# Side-chain swaps in a nanobody against 5-hydroxyisourate hydrolase

The target is 5-hydroxyisourate hydrolase from Eurotiomycetes: MASPITCHVLNTLSGTPAAGLKATLTLLSTSTSLPTNVSFHAVTNEDGRVKGWDSPTDTTLTELMDKFTAGERIPWSIKFDVGRWYEEKGVECFWPEVEVKFYVKKGERHYHVPVLVGPWTYTTYRGS

The starting nanobody, numbered sequentially along its chain: QVQLQESGGGLVQPGGSLRLSCAASGGTGITLWMSWVRQAPGEGREWVSSIDVNSGRTFYADSVKGRFTIARDNVKNTLYLLMDSLKSDDTAVYYCAKIDLLPDGDLSLHWGQGTQVTVSS

Folding the sequences together gives this model.
Amino acid sequence: MASPITCHVLNTLSGTPAAGLKATLTLLSTSTSLPTNVSFHAVTNEDGRVKGWDSPTDTTLTELMDKFTAGERIPWSIKFDVGRWYEEKGVECFWPEVEVKFYVKKGERHYHVPVLVGPWTYTTYRGS
Amino acid sequence: QVQLQESGGGLVQPGGSLRLSCAASGGTGITLWMSWVRQAPGEGREWVSSIDVNSGRTFYADSVKGRFTIARDNVKNTLYLLMDSLKSDDTAVYYCAKIDLLPDGDLSLHWGQGTQVTVSS
């Protein structure tokens, strides 16, 4: 079963996947029924993709998302540790990190966040 | 179905010049970035230069800055690399790479088969 939230990161500097990039998915909700600032962690694979997230607690991403009220828009972020990732490669990067914030609604089964990263620019889009 | 065809490589003396071309065809995506990447014998791939297709902004590795120029002809969908003041260290297979945004919002990465540049006296 694919994760309800996925991302895909390419390194524009090298024309390659951004493999081994640390990503943190955080629930930013102000909803009265949901915990706030819950974070999930991943590292991009050889294709520059996150297909699943590690929870530091017993609550899975799917279990948490099942608690959404139908029609409610809940803010989330994915934070990519691009500054350290480039530093380890000997590349000076303008961004210490890149954080993309987006809304998630119950009833939409999947959200995809594609990101182009580079030392001087980054670009993101809503995927499917 | 994206196809990238590099051409223009060859044997050249130090201090000489070459112009590489990369003709792009096929695919259903919108081109976001194009790059030149090279690989010398026994080495890993080394980034050379990139162009942001939307803005036209260009980027160069320090090792080629001031000697190489990247350009794109949007009508012909062709990427160029003008190489001046060539050195023996520039000997490599040069690959064209392309990043597209697909209709479903995902990204795709494509590489050509490469063209050989040899700088030798």

Every structure and binding outcome here comes from computation, not from experiment.

## Variant 1

Problem: What happens with S35T in the binder's CDR1 and I99W in its CDR3?

Solution: Predicted binding is greatly reduced. S35 originally grazes target T12, while I99 rests against target L10, T12 and L116. The variant has no reliable pose. Tryptophan may be too bulky here, but either swap could be responsible.

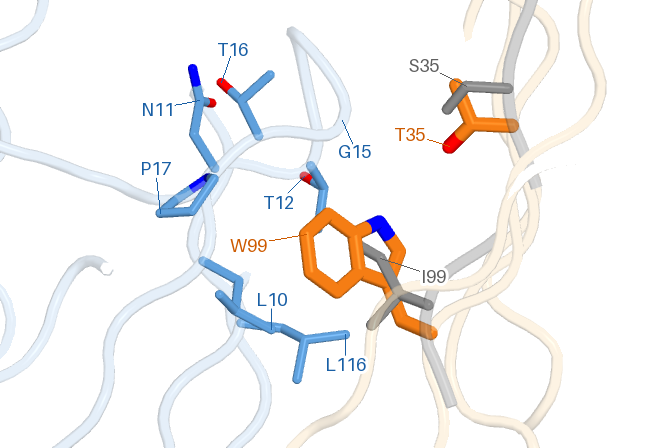
I99W and S35T near target L10, T12 and L116, with old side chains gray, new ones orange and target residues blue. Each close-up shows one of several predicted models, with close polar atoms joined by dashes; a bond that most other predictions lack is treated as absent in the text.

## Variant 2

Problem: How does the binder fare with W33L in CDR1 and L101T in CDR3?

Solution: The pair is predicted to be strongly deleterious. In the incumbent, W33 meets target T12 and L101 meets target Y125. Both swaps remove nonpolar surface, which may be why no convincing complex emerges.

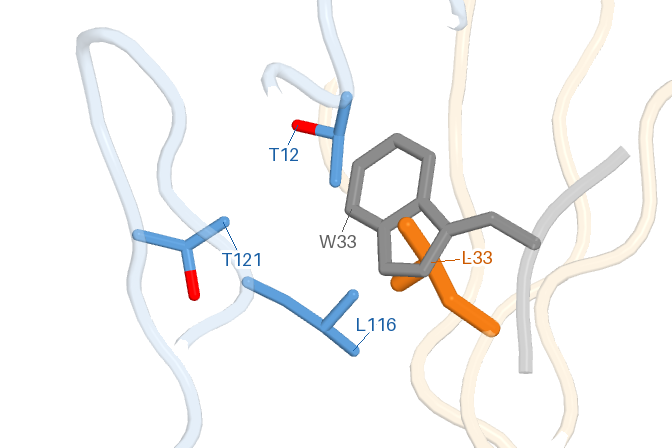
W33L beside target T12, L116 and T121.

## Variant 3

Problem: What about I99F with L107S, both in CDR3?

Solution: Expected affinity falls sharply. Binder L107 ordinarily lies against target L10, P114 and L116, a hydrophobic patch it shares with I99. Small, polar serine seems ill suited to it, and phenylalanine may crowd it, but the model is too uncertain to say.

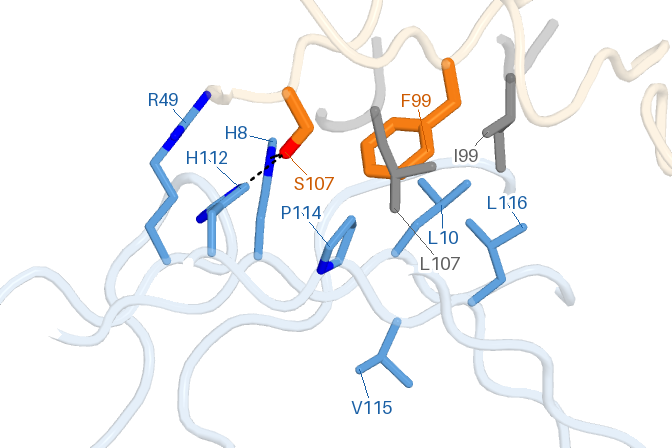
L107S and I99F near target L10, P114 and L116.

## Variant 4

Problem: Suppose CDR3 takes D106G and L107I. What follows?

Solution: Predicted binding is much reduced, with no dependable pose. Binder D106 normally hydrogen-bonds to target H8 and H112 and forms a salt bridge with target R49. Glycine has no side chain to do this, though isoleucine's different branching could also matter.

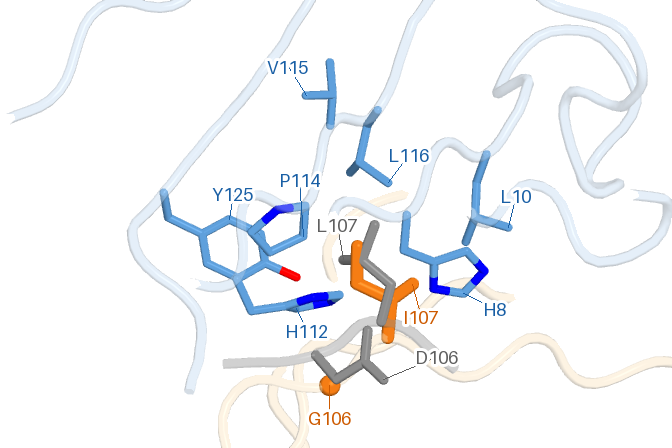
L107I and D106G near target H8, L10, H112 and P114.

## Variant 5

Problem: What does S35D in CDR1 do alone?

Solution: It is expected to reduce affinity severely. The serine only brushes target T12, yet with aspartate the nanobody cannot be placed reliably. One plausible cause is a charge confined where water cannot stabilize it.

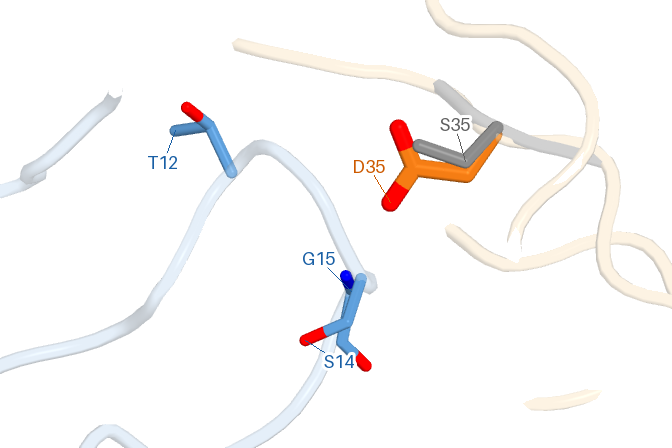
S35D, laid onto the earlier design's pose, near target T12, S14 and G15.

## Variant 6

Problem: How do two CDR3 tyrosines, I99Y and D106Y, compare with the incumbent?

Solution: Predicted binding is reduced. Y99 keeps isoleucine's partners and adds target G15, hydrogen-bonding to its backbone. Y106 lies against target R49 and H112 but forfeits aspartate's salt bridge and hydrogen bonds. Elsewhere, binder F59 gains target T121, while binder W47 and D104 lose hydrogen bonds to target L13 and S128, respectively. The polar losses plausibly outweigh the gains.

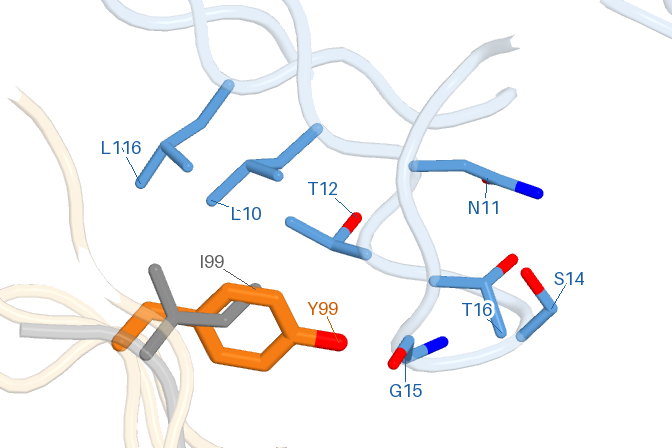
I99Y among target L10, T12, G15 and L116.

## Variant 7

Problem: What does I99M in CDR3 do by itself?

Solution: Predicted binding is improved, and this variant becomes the incumbent. M99 retains target L10, T12 and L116 and also reaches G15. Binder L107 adds target H8 and V115, and binder D106 settles against target H112, although binder D104 loses a hydrogen bond to target S128. Flexible, unbranched methionine probably fills the space while letting its neighbors fit closely.

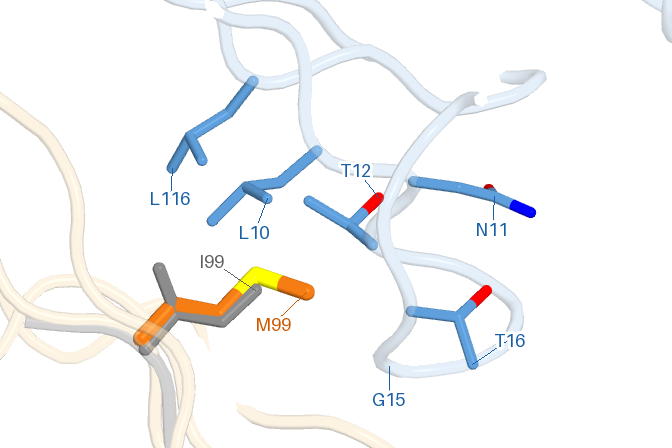
I99M among target L10, T12, G15 and L116.

## Variant 8

Problem: With M99 in place, what comes of D106N and L109Y in CDR3?

Solution: A large loss of affinity is expected, and the pose becomes uncertain. Asparagine lacks the charge that pairs D106 with target R49. Tyrosine may also be too large where L109 lies along target G15, T16 and P17. Their effects cannot be separated.

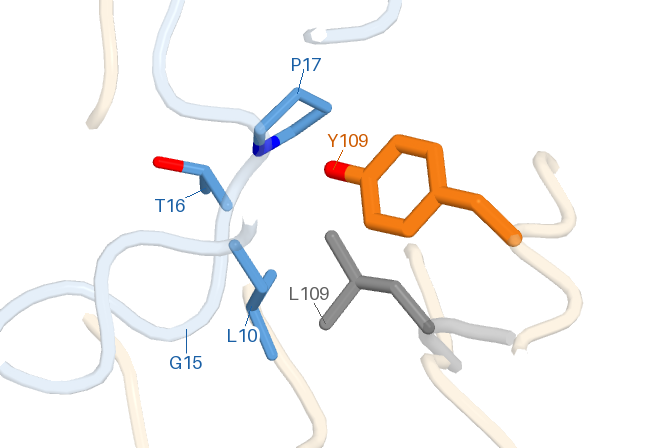
L109Y beside target G15, T16 and P17.

## Variant 9

Problem: How does CDR1 respond to L32I and W33Y?

Solution: These swaps are predicted to be highly deleterious. The incumbent's L32 touches target L116 and Y125, and its W33 both contacts target T12 and hydrogen-bonds to that residue's backbone. No trustworthy pose remains, suggesting that shape matters here beyond aliphatic or aromatic character.

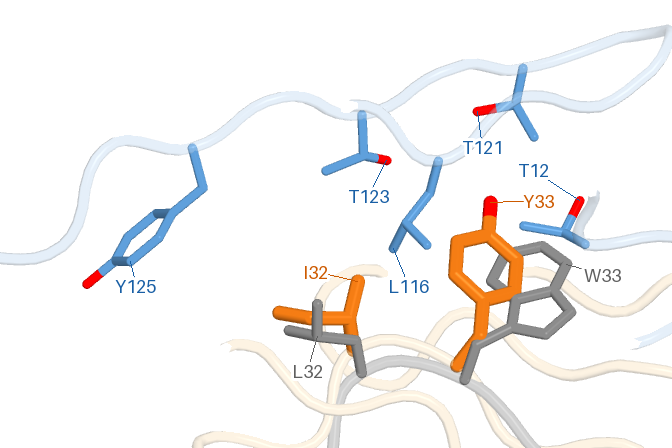
W33Y and L32I near target T12, L116 and Y125.

## Variant 10

Problem: What follows from W33P in CDR1 and S108M in CDR3?

Solution: Predicted binding drops steeply, leaving the complex unresolved. Proline removes the indole that meets target T12 and constrains the backbone. Methionine adds bulk where S108 only skims target L10. Either could disturb the fit.

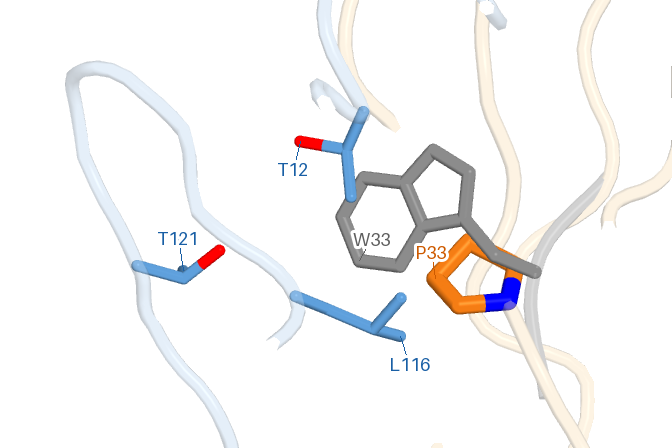
W33P, laid onto the earlier design's pose, near target T12, L116 and T121.

## Variant 11

Problem: What about L32M in CDR1 with A97V at the base of CDR3?

Solution: The pair is expected to enhance affinity greatly, and both swaps enter the incumbent. M32 meets target L116 and Y125 as leucine does, and V97, like alanine, hardly reaches target G15. Binder W33 loses its hydrogen bond to target T12, and binder D106 its packing against target H112. These contacts do not explain the gain.

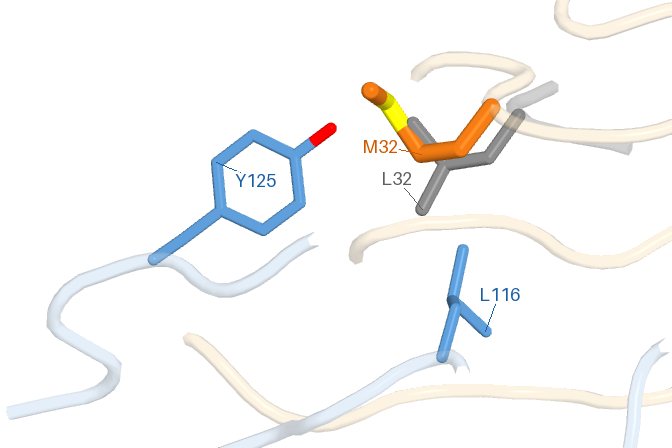
L32M beside target L116 and Y125.

## Variant 12

Problem: What if CDR1 takes I30R along with the reversal M32L?

Solution: The combination is predicted to be beneficial and becomes the incumbent. I30 has no lasting target contact, whereas the longer R30 lightly touches target Y125. L32 keeps methionine's partners, target L116 and Y125. Neither swap is isolated, but methionine at 32 appears dispensable with R30 and V97 present.

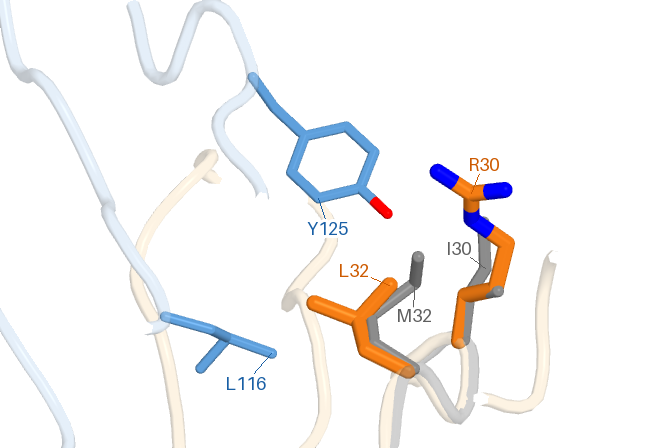
M32L and I30R near target L116 and Y125.

## Variant 13

Problem: How do F59I in CDR2 and G105H in CDR3 fare?

Solution: Predicted binding is far weaker, with no credible pose. Binder F59 normally leans on target W120 and T121, while G105 sits at the edge of target H112, P114 and G127. Losing the aromatic ring or crowding the glycine's position could each be costly.

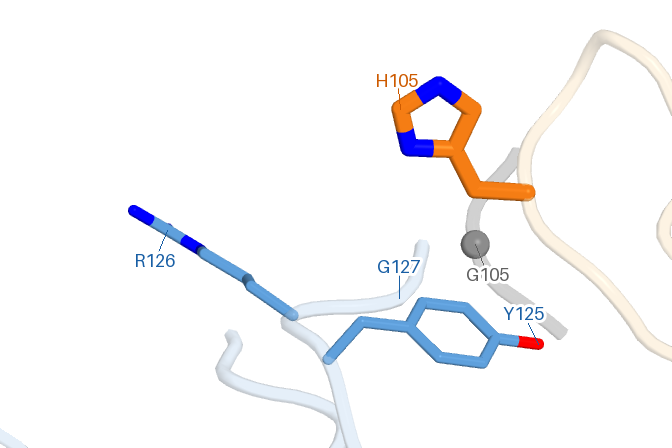
G105H near target Y125, R126 and G127.

## Variant 14

Problem: What results from F59M in CDR2 and L107I in CDR3?

Solution: Expected affinity is greatly reduced, and the binder's placement is uncertain. The incumbent's L107 nestles among target H8, L10, P114, V115 and L116, where a shifted branch may fit poorly. Methionine, meanwhile, cannot offer target W120 a flat ring. Either swap may be the cause.

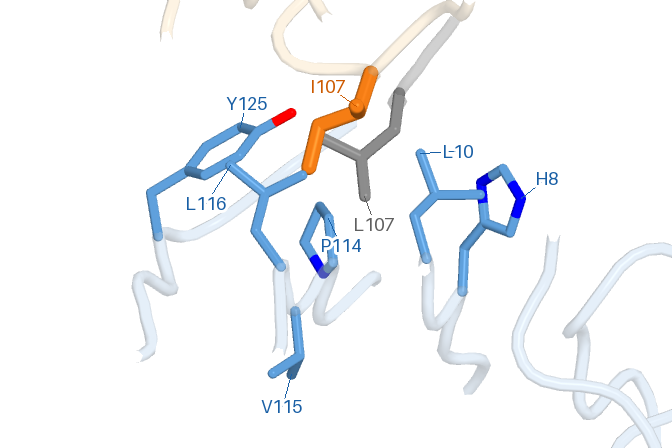
L107I among target H8, L10, P114, V115 and L116.

## Variant 15

Problem: What does D52A in CDR2 do alone?

Solution: It is predicted to be strongly deleterious. Neither side chain holds a steady target contact, and binder D104 even gains hydrogen bonds to target S128, so the contacts leave this unexplained. Aspartate may help support the binder's own loops.

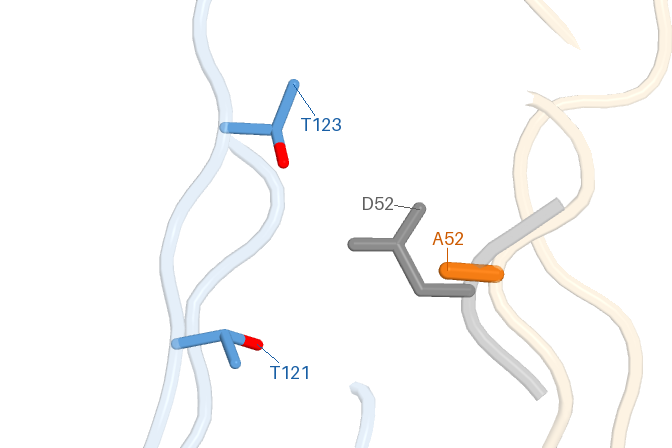
D52A near target T121 and T123.

## What this target wants from a binder

The best design is variant 12, which carries I30R, A97V and I99M and has much better predicted binding than the start.

Its sequence: QVQLQESGGGLVQPGGSLRLSCAASGGTGRTLWMSWVRQAPGEGREWVSSIDVNSGRTFYADSVKGRFTIARDNVKNTLYLLMDSLKSDDTAVYYCVKMDLLPDGDLSLHWGQGTQVTVSS

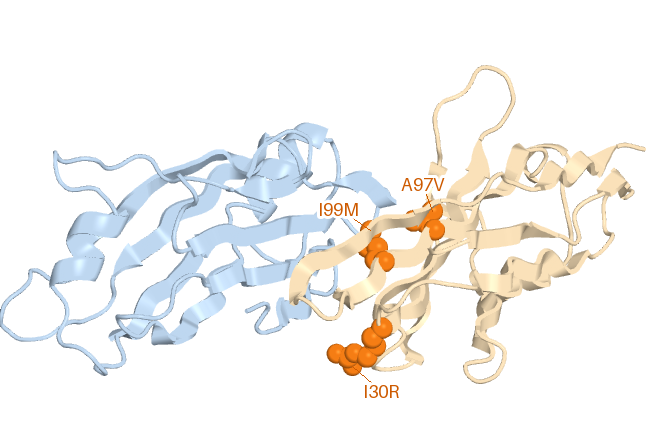
The final complex, with the target pale blue, the binder pale orange and side chains that differ from the start as orange spheres.

The predictions favor a hydrophobic CDR3 core: flexible M99 and L107 over target L10 and L116, with L109 along target G15 to P17. Beside it, they favor a carboxylate at binder 106 facing target H8, R49 and H112.

Around this core, binder L32 and L101 meet target Y125. Binder aromatics complete the modelled interface: W33 on target T12, W47 on L13 and W120, F59 on W120 and T121, and W111 on G15. R30 and V97 belong to favored pairs despite making little contact.

The predictions argue against aspartate at binder 35 and alanine in place of D52. They also disfavor aromatics at 99 and replacements of W33, F59, D106 or L107, though that evidence comes entirely from paired swaps.